# Substitutions in a nanobody modelled against a DUF5063 protein

The surface covered by the nanobody combined helices, strands and adjoining loops, with acidic side chains lying among hydrophobic and basic ones. It belonged to the target, a DUF5063 domain-containing protein from Bacteroidota. All structures and outcomes described here were computed, not measured, and real binding may differ.

Target sequence: MSVDNIAKTKDFITFVDRARNFCTFLETHQNDNYKSFISDIQKQLIELYTFARTLPDFDLPDRDIAEIDISDDDIRDLLSFTRKRLRGPFYWIVFDPTDHSDTASVCGDLVDDLGDMYKDIKTFLTGFDDADDDVKQNALWHLKWSFDNHWNDHCMNAIYAIHYFLKHAD

Starting nanobody sequence: QVQLVESGGGLVQPGGSLRLSCAASGFTFSDYIMNWYRQVPGQGLEWVTSINTWEFPYYADSVKGRFTVSRDNPKSTVSLQMNSLKPEDTGVYYCMAAGSGFGAGKHWGQGTQVTVSS

A model of the two together, with the target as the first chain:
Amino acid sequence: MSVDNIAKTKDFITFVDRARNFCTFLETHQNDNYKSFISDIQKQLIELYTFARTLPDFDLPDRDIAEIDISDDDIRDLLSFTRKRLRGPFYWIVFDPTDHSDTASVCGDLVDDLGDMYKDIKTFLTGFDDADDDVKQNALWHLKWSFDNHWNDHCMNAIYAIHYFLKHAD
Amino acid sequence: QVQLVESGGGLVQPGGSLRLSCAASGFTFSDYIMNWYRQVPGQGLEWVTSINTWEFPYYADSVKGRFTVSRDNPKSTVSLQMNSLKPEDTGVYYCMAAGSGFGAGKHWGQGTQVTVSS
């Protein structure tokens, strides 16, 4: 699917709006209480997942597109503030709950989930906001790939973990 | 082939220090949360510390302030600096890598013995 076709769809327009809100929410250093903070994150993750599920497959552009370089140091600084607002980002999860031959838990980390999502989503937004349609097209392909192969798991795990963090908030 | 190889264990007196290292190969190290666990004789496996892909560390209450975890992503290593060691720190220390997404998994090292004895 091309940039011109997807840019007009309601679900994609909504996805981009939610992606911008998510990145802005993490970039903004607010003094929210803990419960409101994790509740707001969870709502945004649910909406991101909902609309990311509607993404079609995209074509790659015909030319090489330079990798978008988002500073890992800048993300790490952002996440240091997020981490201070969390009371214990660790949670246990099974790697694949449908694989009954592997029941061993793995260590999940909400800061890691949010950071990995932020990097993938911010990378997409940066490319999609470029004036060059080939840069936009490349960003769309990588958005779909990263959702399917990376941050869909982070997103779902974070939603699950926050559900339990909210049970114990107080 | 995925491998995690721990080193740096040994015998040390109470109050002493040890530095454990875990060398990783066969996966994209920077995408994995790295963990240290310990097996105390006659007890279950105990989580000690983790360091996430953004290099933020987390510690069990029993080791907080005494242990420091770090990672070197270019060298694919995680380290555990253990200071002010106590007899109750005795055990086999395991490195564990946990990833997510496509092709990710959970991988354990062979363990290294730490003995704290007067």
């Amino acid at each position: 699917m091309s940039v011109d076709n997807i840019a007009k769809t309601k679900d994609f327009i909504t996805f981009v709006d939610r992606a911008r809100n998510f990145c802005t929410f993490l970039e903004t250093h607010q003094n929210d209480n803990y419960k409101s903070f994790i509740s707001d994150i969870q709502k945004q993750l649910i909406e991101l997942y909902t609309f990311a599920r509607t993404l079609p497959d995209f074509d790659l552009p015909d030319r090489d597109i330079a990798e978008i370089d988002i500073s890992d140091d800048d993300i790490r600084d952002l996440l240091s503030f997020t981490r201070k607002r969390l009371r214990g980002p660790f949670y246990w999860i099974v790697f694949d709950p449908t694989d009954h031959s592997d029941t061993a838990s793995v260590c999940g980390d909400l800061v890691d989930d949010l950071g990995d999502m932020y990097k993938d989503i911010k990378t997409f937004l940066t490319g999609f906001d470029d004036a060059d349609d080939d840069v936009k097209q490349n960003a769309l392909w990588h958005l779909k790939w990263s959702f399917d192969n990376h941050w869909n798991d982070h997103c779902m795990n974070a939603i699950y973990a926050i559900h339990y963090f909210l049970k114990h908030a107080d | 082939q995925v491998q995690l190889v721990e080193s740096g264990g040994g015998l040390v007196q109470p109050g002493g220090s040890l530095r454990l290292s875990c060398a990783a190969s066969g996966f994209t190290f920077s995408d994995y949360i790295m963990n240290w666990y310990r097996q105390v004789p006659g007890q279950g496996l105990e989580w000690v510390t983790s360091i996430n892909t953004w290099e933020f560390p987390y510690y069990a209450d029993s080791v907080k302030g005494r242990f420091t975890v770090s990672r070197d992503n270019p060298k694919s290593t995680v380290s555990l600096q253990m200071n002010s060691l106590k007899p109750e720190d005795t055990g086999v220390y395991y490195c564990m890598a946990a990833g997510s997404g496509f092709g990710a998994g959970k991988h354990w090292g062979q363990g290294t013995q730490v003995t704290v004895s007067s």

Residues were numbered sequentially along each chain, without an antibody numbering scheme. All substitutions were in the nanobody, and each design was made from and compared with the baseline, the best design up to that point.

1. In CDR2, Trp54 was changed to Leu and Phe56 to Glu. Trp54 had lain against target Asp72, Ile75, Leu79, Gly115 and Lys119 and hydrogen-bonded to Arg76 and Asp116, while Phe56 had covered target Arg76, Leu79, Ser80, Arg83 and Val111. Predicted affinity fell sharply, and the baseline was kept. No reliable binding arrangement emerged. Removing both aromatics probably left this helical surface poorly filled, although their separate roles were unresolved.

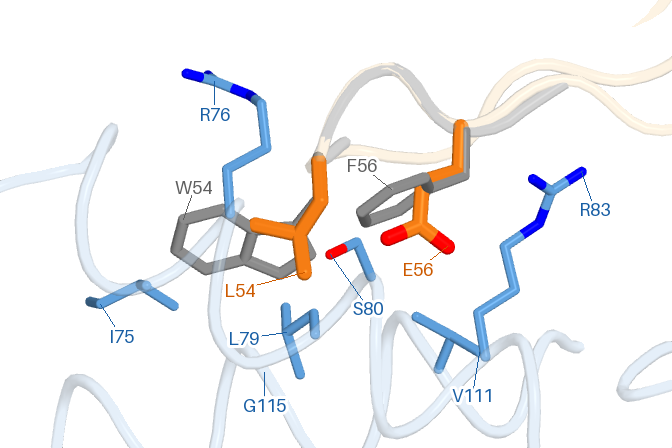
Trp54 to Leu and Phe56 to Glu, overlaid on the earlier pose near target Ile75, Leu79 and Arg83, with old side chains gray, new ones orange and target residues blue. These views use one predicted model apiece and draw its polar contacts as dashes; the text counts only contacts that most of the models share.

2. Lys106 in CDR3, which touched target Val106 and hydrogen-bonded to the backbone of target Ser105, became Asn. The result was a poorer predicted binder and was set aside. Asn made the same contacts, so these did not explain the decline. Losing a positive charge near an acidic target may have mattered.

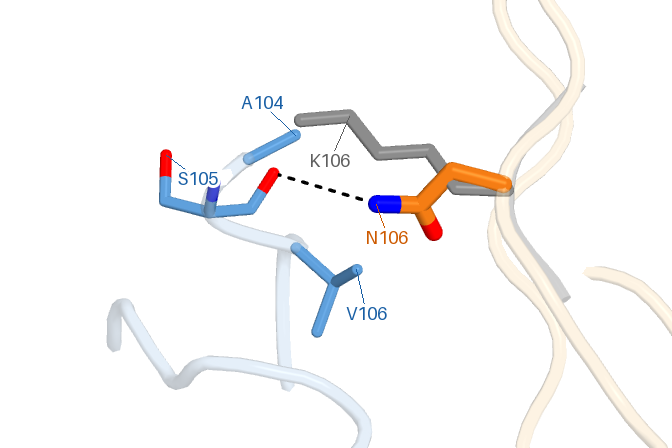
Lys106 to Asn, beside target Ala104, Ser105 and Val106.

3. This design combined Tyr58 to Glu in CDR2 with Ser100 to Phe in CDR3. Tyr58 had hydrogen-bonded to target Arg83 and touched Pro89, Phe90 and Asp109; Ser100 had hydrogen-bonded to target His154. Predicted affinity rose, and both substitutions entered the baseline. Glu58 formed a salt bridge with target Arg83, Phe100 met target Ile93, Phe95 and Val106, and nanobody Phe102 gained contact with target Trp145 and His150. Either charge pairing or hydrophobic burial could have contributed.

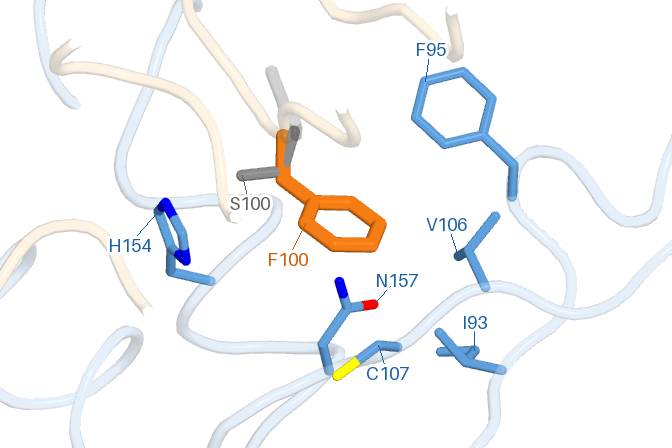
Ser100 to Phe, among target Ile93, Phe95, Val106 and His154.

4. Phe102 in CDR3 was replaced by Leu. It had rested on target Trp145 and His150 and shared a backbone hydrogen bond with Asn149. Predicted affinity was essentially unchanged, and the baseline stood. Leu lost target His150 but kept the other interactions, suggesting that a ring was dispensable here.

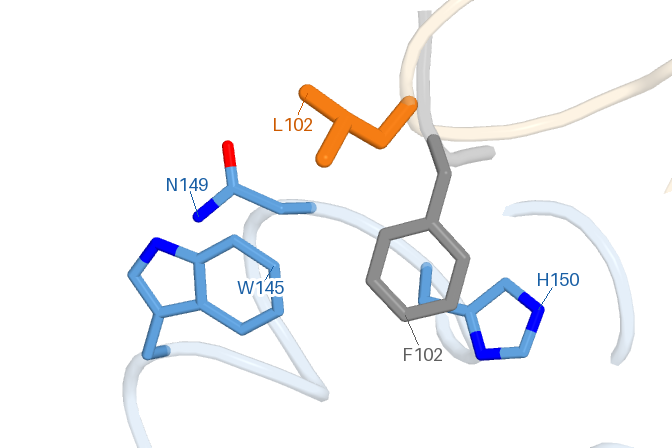
Phe102 to Leu, near target Trp145, Asn149 and His150.

5. Ile33 in CDR1, which lay against target Asp112, was changed to Arg, and Met96 in CDR3, which grazed target Val106, to Tyr. The pair made a poorer predicted binder and was not retained. Arg33 touched target Asp109 and hydrogen-bonded to the Cys107 backbone, while Tyr96 remained marginal. Nanobody Tyr37 and Lys106 lost their packing with target Trp92 and Val106, respectively. Arg formed no salt bridge with the nearby aspartates, so there was perhaps little to offset these losses.

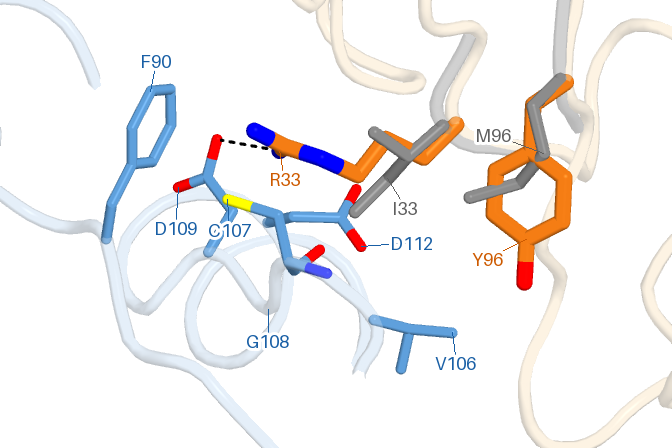
Ile33 to Arg and Met96 to Tyr, by target Val106, Cys107, Asp109 and Asp112.

6. Trp54 was changed to Tyr and Phe100 back to Ser. The former had spanned the target helices bearing Ile75 and Gly115, and the latter had covered target Ile93, Phe95 and Val106. A large fall in predicted affinity left the baseline in place. Tyr54 kept much of the helical contact but no longer reached target Asp72 or Lys119, while Ser100 traded hydrophobic packing for a hydrogen bond to target His154. Reduced burial at either site was a plausible cause.

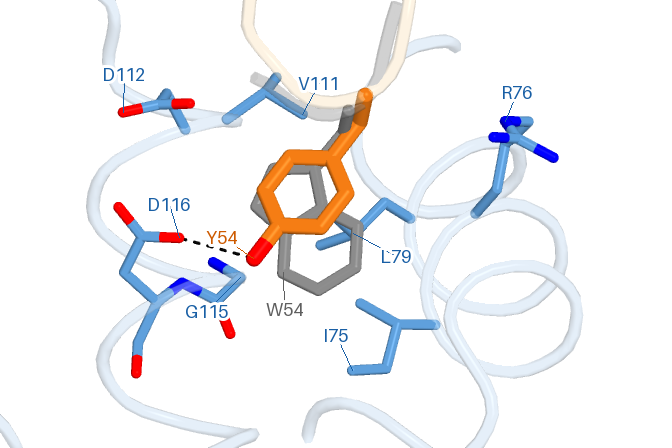
Trp54 to Tyr, among target Ile75, Arg76, Leu79 and Asp116.

7. Ala104 in CDR3, in contact with target Phe95, became Met. This gave a better predicted binder, which became the baseline. Met104 itself had no stable contact with the target. Nanobody Phe100 gained target His154, while nanobody Phe102 lost target Trp145 and His150. The contacts offered no clear explanation, although the loop may have settled differently.

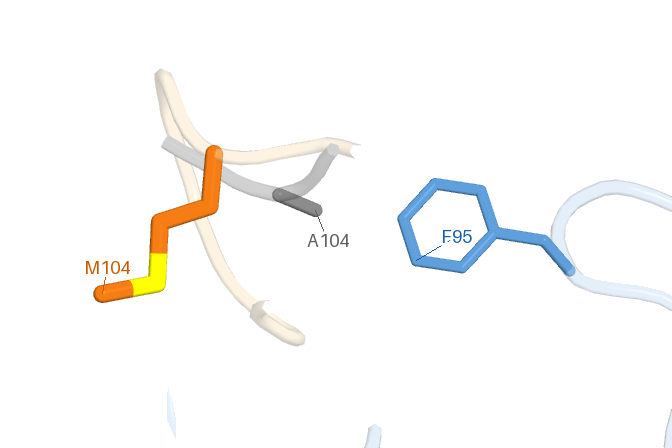
Ala104 to Met, with target Phe95.

8. Ala98 in CDR3, which had made no lasting target contact, was replaced by His. Predicted affinity rose, and the substitution was carried forward. His98 lay against target Val106 and Cys107 and hydrogen-bonded to the Cys107 backbone. The polar ring apparently bridged a gap to this strand that a methyl group could not.

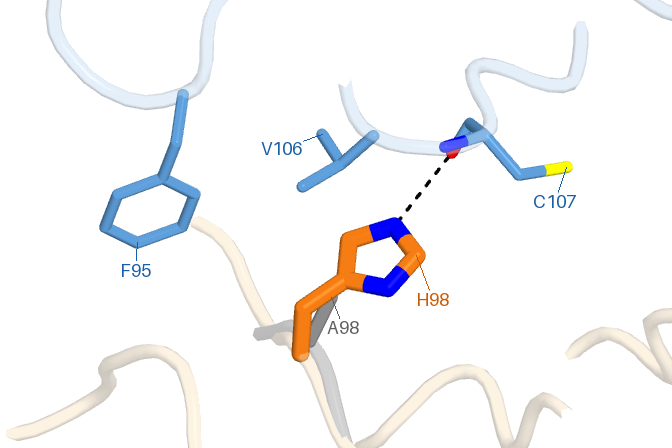
Ala98 to His, near target Phe95, Val106 and Cys107.

9. Gly101 in CDR3, whose backbone hydrogen-bonded to target Asp153, became Ser. The design was a poorer predicted binder, so Gly was kept. Ser touched target His150, but the bond to Asp153 disappeared. Even a small side chain may have disturbed a backbone geometry suited to glycine.

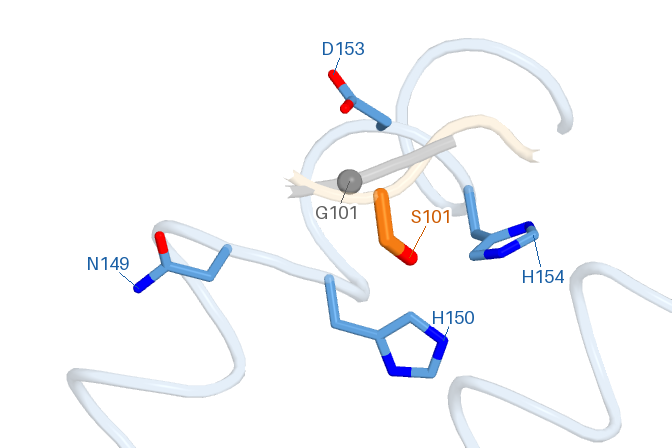
Gly101 to Ser, beside target His150, Asp153 and His154.

10. The same Gly101, with its bond to target Asp153, was next changed to Val. Predicted affinity fell steeply, and the baseline was retained. Val also touched target His150 and lost Asp153, and nanobody Phe102 additionally lost its packing and backbone bond with target Asn149. The branched side chain probably displaced the loop further than Ser had.

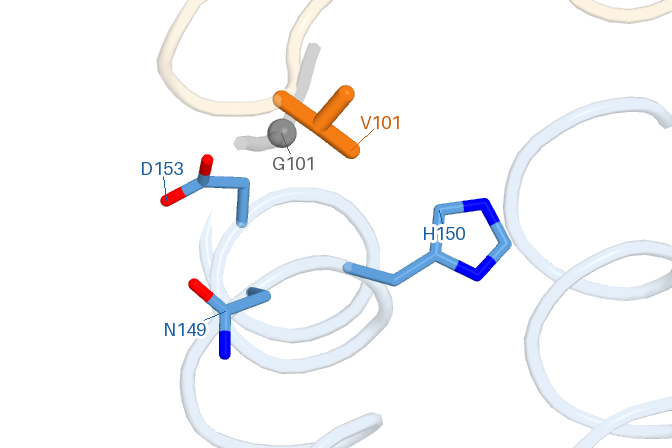
Gly101 to Val, beside target Asn149, His150 and Asp153.

11. Phe100 to Leu was paired with Lys106 to Ser. In this baseline, Phe100 touched target Phe95, Asp153 and His154, while Lys106 lay on target Val106 and formed a salt bridge with target Asp102. The outcome was a much poorer predicted binder, which was discarded. Leu kept the same partners, but Ser only brushed the target, and nanobody Gly101 lost its bond to target Asp153. The missing salt bridge was a likely contributor, in keeping with design 2, though Leu could not be excluded.

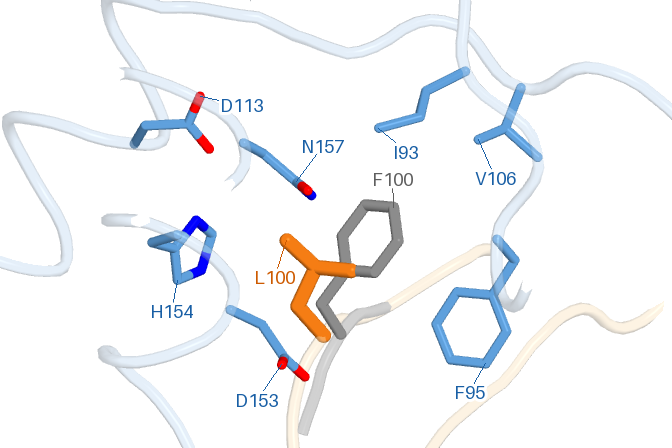
Phe100 to Leu, among target Phe95, Asp153 and His154.

12. Ile33 was changed to Tyr and Met96 to Phe. They had, respectively, contacted target Asp112 and skimmed target Val106. Predicted affinity rose, and the pair was adopted into the baseline. Tyr33 extended over target Cys107, Gly108, Asp109 and Asp112, hydrogen-bonding to the Asp109 backbone and to Asp112, while Phe96 settled on target Val106. A hydroxyl-bearing ring seemed suited to the acidic strand edge and a plain ring to the valine, but neither was tested alone.

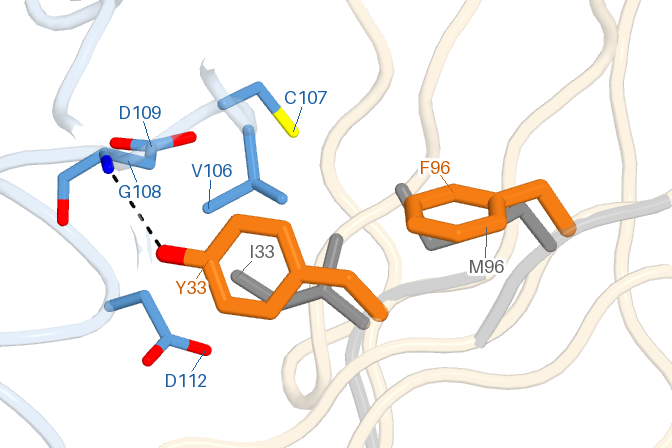
Ile33 to Tyr and Met96 to Phe, along target Val106 to Asp109 and near Asp112.

13. His98, which contacted target Val106 and Cys107 and bonded to the latter's backbone, was returned to Ala. Predicted affinity fell markedly, so His stayed. Ala made no persistent contact, and nanobody Tyr33 lost its bond to the backbone of target Asp109. His98 thus appeared both to grip the strand and to help position Tyr33.

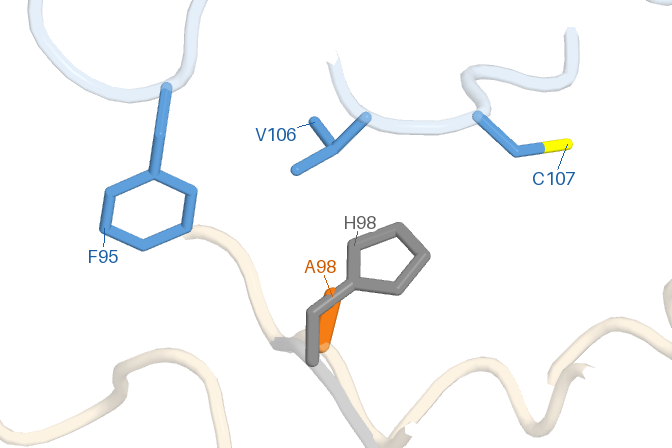
His98 to Ala, near target Phe95, Val106 and Cys107.

14. Trp54, seated between the target helices, became Asn, and Phe102, which touched target Asn149 and bonded to its backbone, became Gln. This far poorer predicted binder was not carried forward. Gln102 preserved both interactions, whereas Asn54 made only a hydrogen bond to target Asp112, and nanobody Glu55 and Phe56 lost their hold on target Arg76. The pattern pointed to position 54, where the large ring probably also steadied its neighbours.

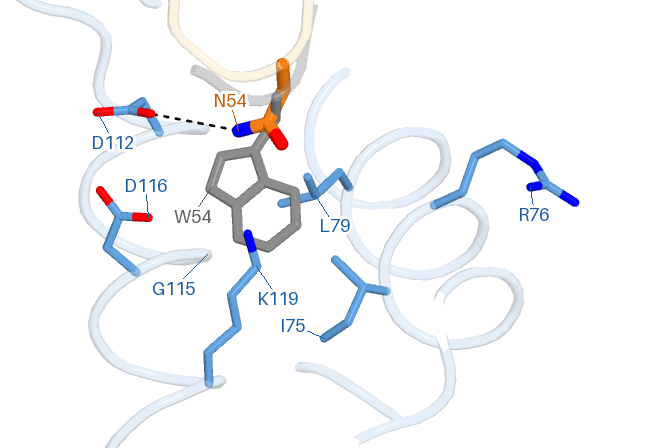
Trp54 to Asn, among target Ile75, Arg76, Leu79 and Asp112.

15. Ser50 in CDR2, at the fringe of target Phe90 and Cys107, was replaced by Met. Phe100, then against target Ile93, Val106 and His154, was replaced by Asn. Predicted affinity fell, and neither was kept. Met50 contacted target Phe90, Cys107 and Asp109, and Asn100 hydrogen-bonded to target Asp112, Asp116 and His154. However, nanobody Gly101 and Phe102 lost their backbone bonds to target Asp153 and Asn149. The new interactions may have drawn CDR3 out of position.

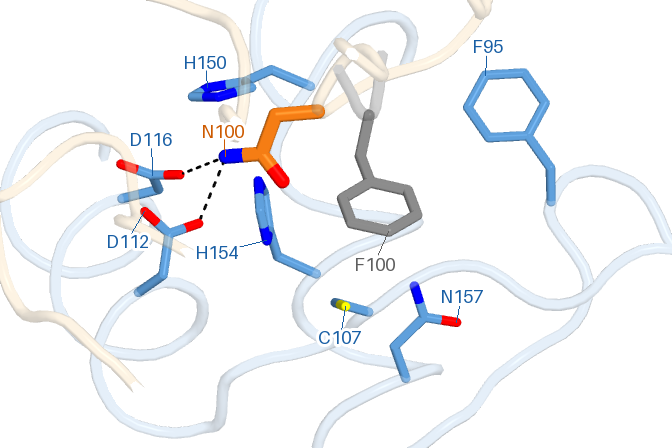
Phe100 to Asn, near target Asp112, Asp116 and His154.

16. Met104, only lightly touching target Phe95, was changed to Trp. Predicted affinity held about level, and Met remained in the baseline. Trp lay on target Phe95 and Asp96, and nanobody Phe102 regained target Trp145 and His150. These additional contacts apparently brought little net benefit.

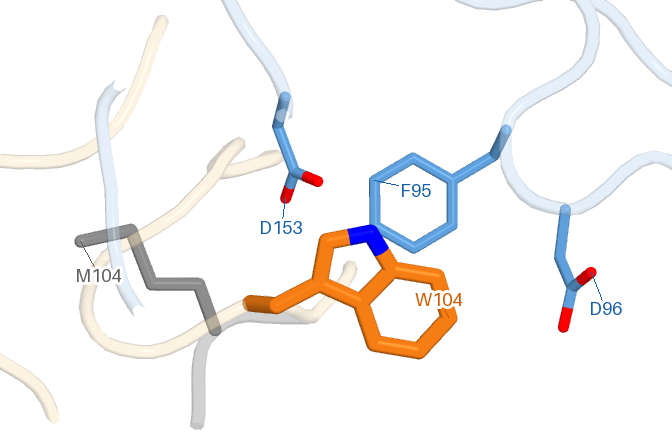
Met104 to Trp, beside target Phe95 and Asp96.

17. Thr53 in CDR2, hydrogen-bonded to target Asp112 through both backbone and side chain, became Arg. Gly105 in CDR3, which grazed target Phe95, became Pro. The design was a poorer predicted binder, and the baseline was unchanged. Arg53 formed salt bridges with target Asp72 and Asp116 but lost Asp112 and approached the positively charged Lys119. Nanobody Trp54 lost its bond to target Asp116 and its contact with Lys119, and Pro105 had no stable partner. Repulsion, competition with Trp54 or a stiffened CDR3 could each have been responsible.

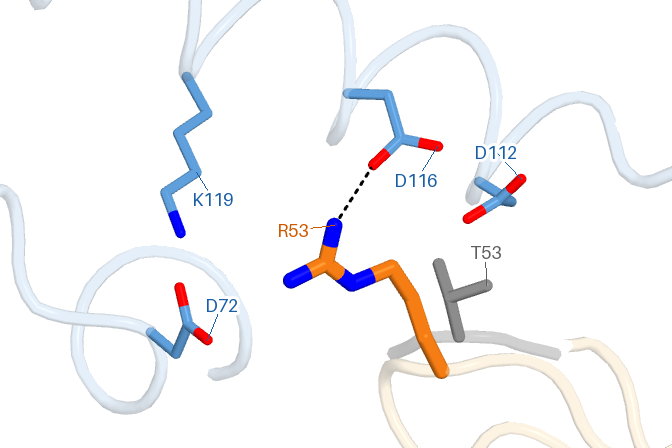
Thr53 to Arg, among target Asp72, Asp112, Asp116 and Lys119.

The best design overall was design 12, a far better predicted binder than the starting nanobody, with a confidently modelled interface. It carried Ile33 to Tyr, Tyr58 to Glu, Met96 to Phe, Ala98 to His, Ser100 to Phe and Ala104 to Met.

Final nanobody sequence: QVQLVESGGGLVQPGGSLRLSCAASGFTFSDYYMNWYRQVPGQGLEWVTSINTWEFPEYADSVKGRFTVSRDNPKSTVSLQMNSLKPEDTGVYYCFAHGFGFGMGKHWGQGTQVTVSS

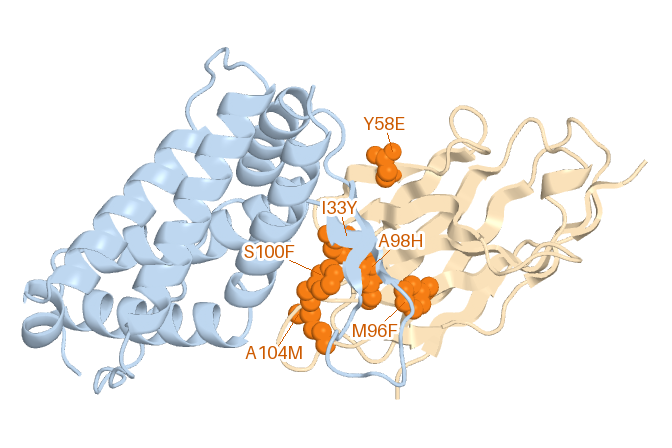
The final complex, with the target pale blue, the nanobody pale orange and side chains differing from the start as orange spheres.

Taken together, the predictions favored aromatic coverage of both helices and strands. Nanobody Trp54 and Phe56 filled the helical surface around target Leu79, and every design replacing Trp54 was a much poorer predicted binder, although each carried a second substitution. Nearby, nanobody Asn52 and Thr53 supplied compact hydrogen-bonding groups for target Asp109 and Asp112, and nanobody Glu55 paired with target Arg76.

Along the target strand from Val106 to Asp109, the predictions favored rings in the nanobody: polar ones at Tyr33 and His98, and hydrophobic ones at Phe96 and Phe100. His98 had the clearest individual support. Glycine was preferred at nanobody position 101, where the backbone reached target Asp153, and Lys at 106, near target Asp102. Nanobody position 102 accepted Leu as well as Phe, and 104 accepted Trp as well as Met. Glu58 ended up against target Phe90 without its earlier salt bridge, leaving its own value uncertain.

The predictions argued against shrinking nanobody positions 54 or 98, adding a side chain at 101, or removing the charge at 106. Designs with Arg at 33 or 53, or a small polar residue at 100, were also disfavored, though always alongside another substitution. New contacts tended not to raise predicted affinity when they came at the expense of existing backbone hydrogen bonds.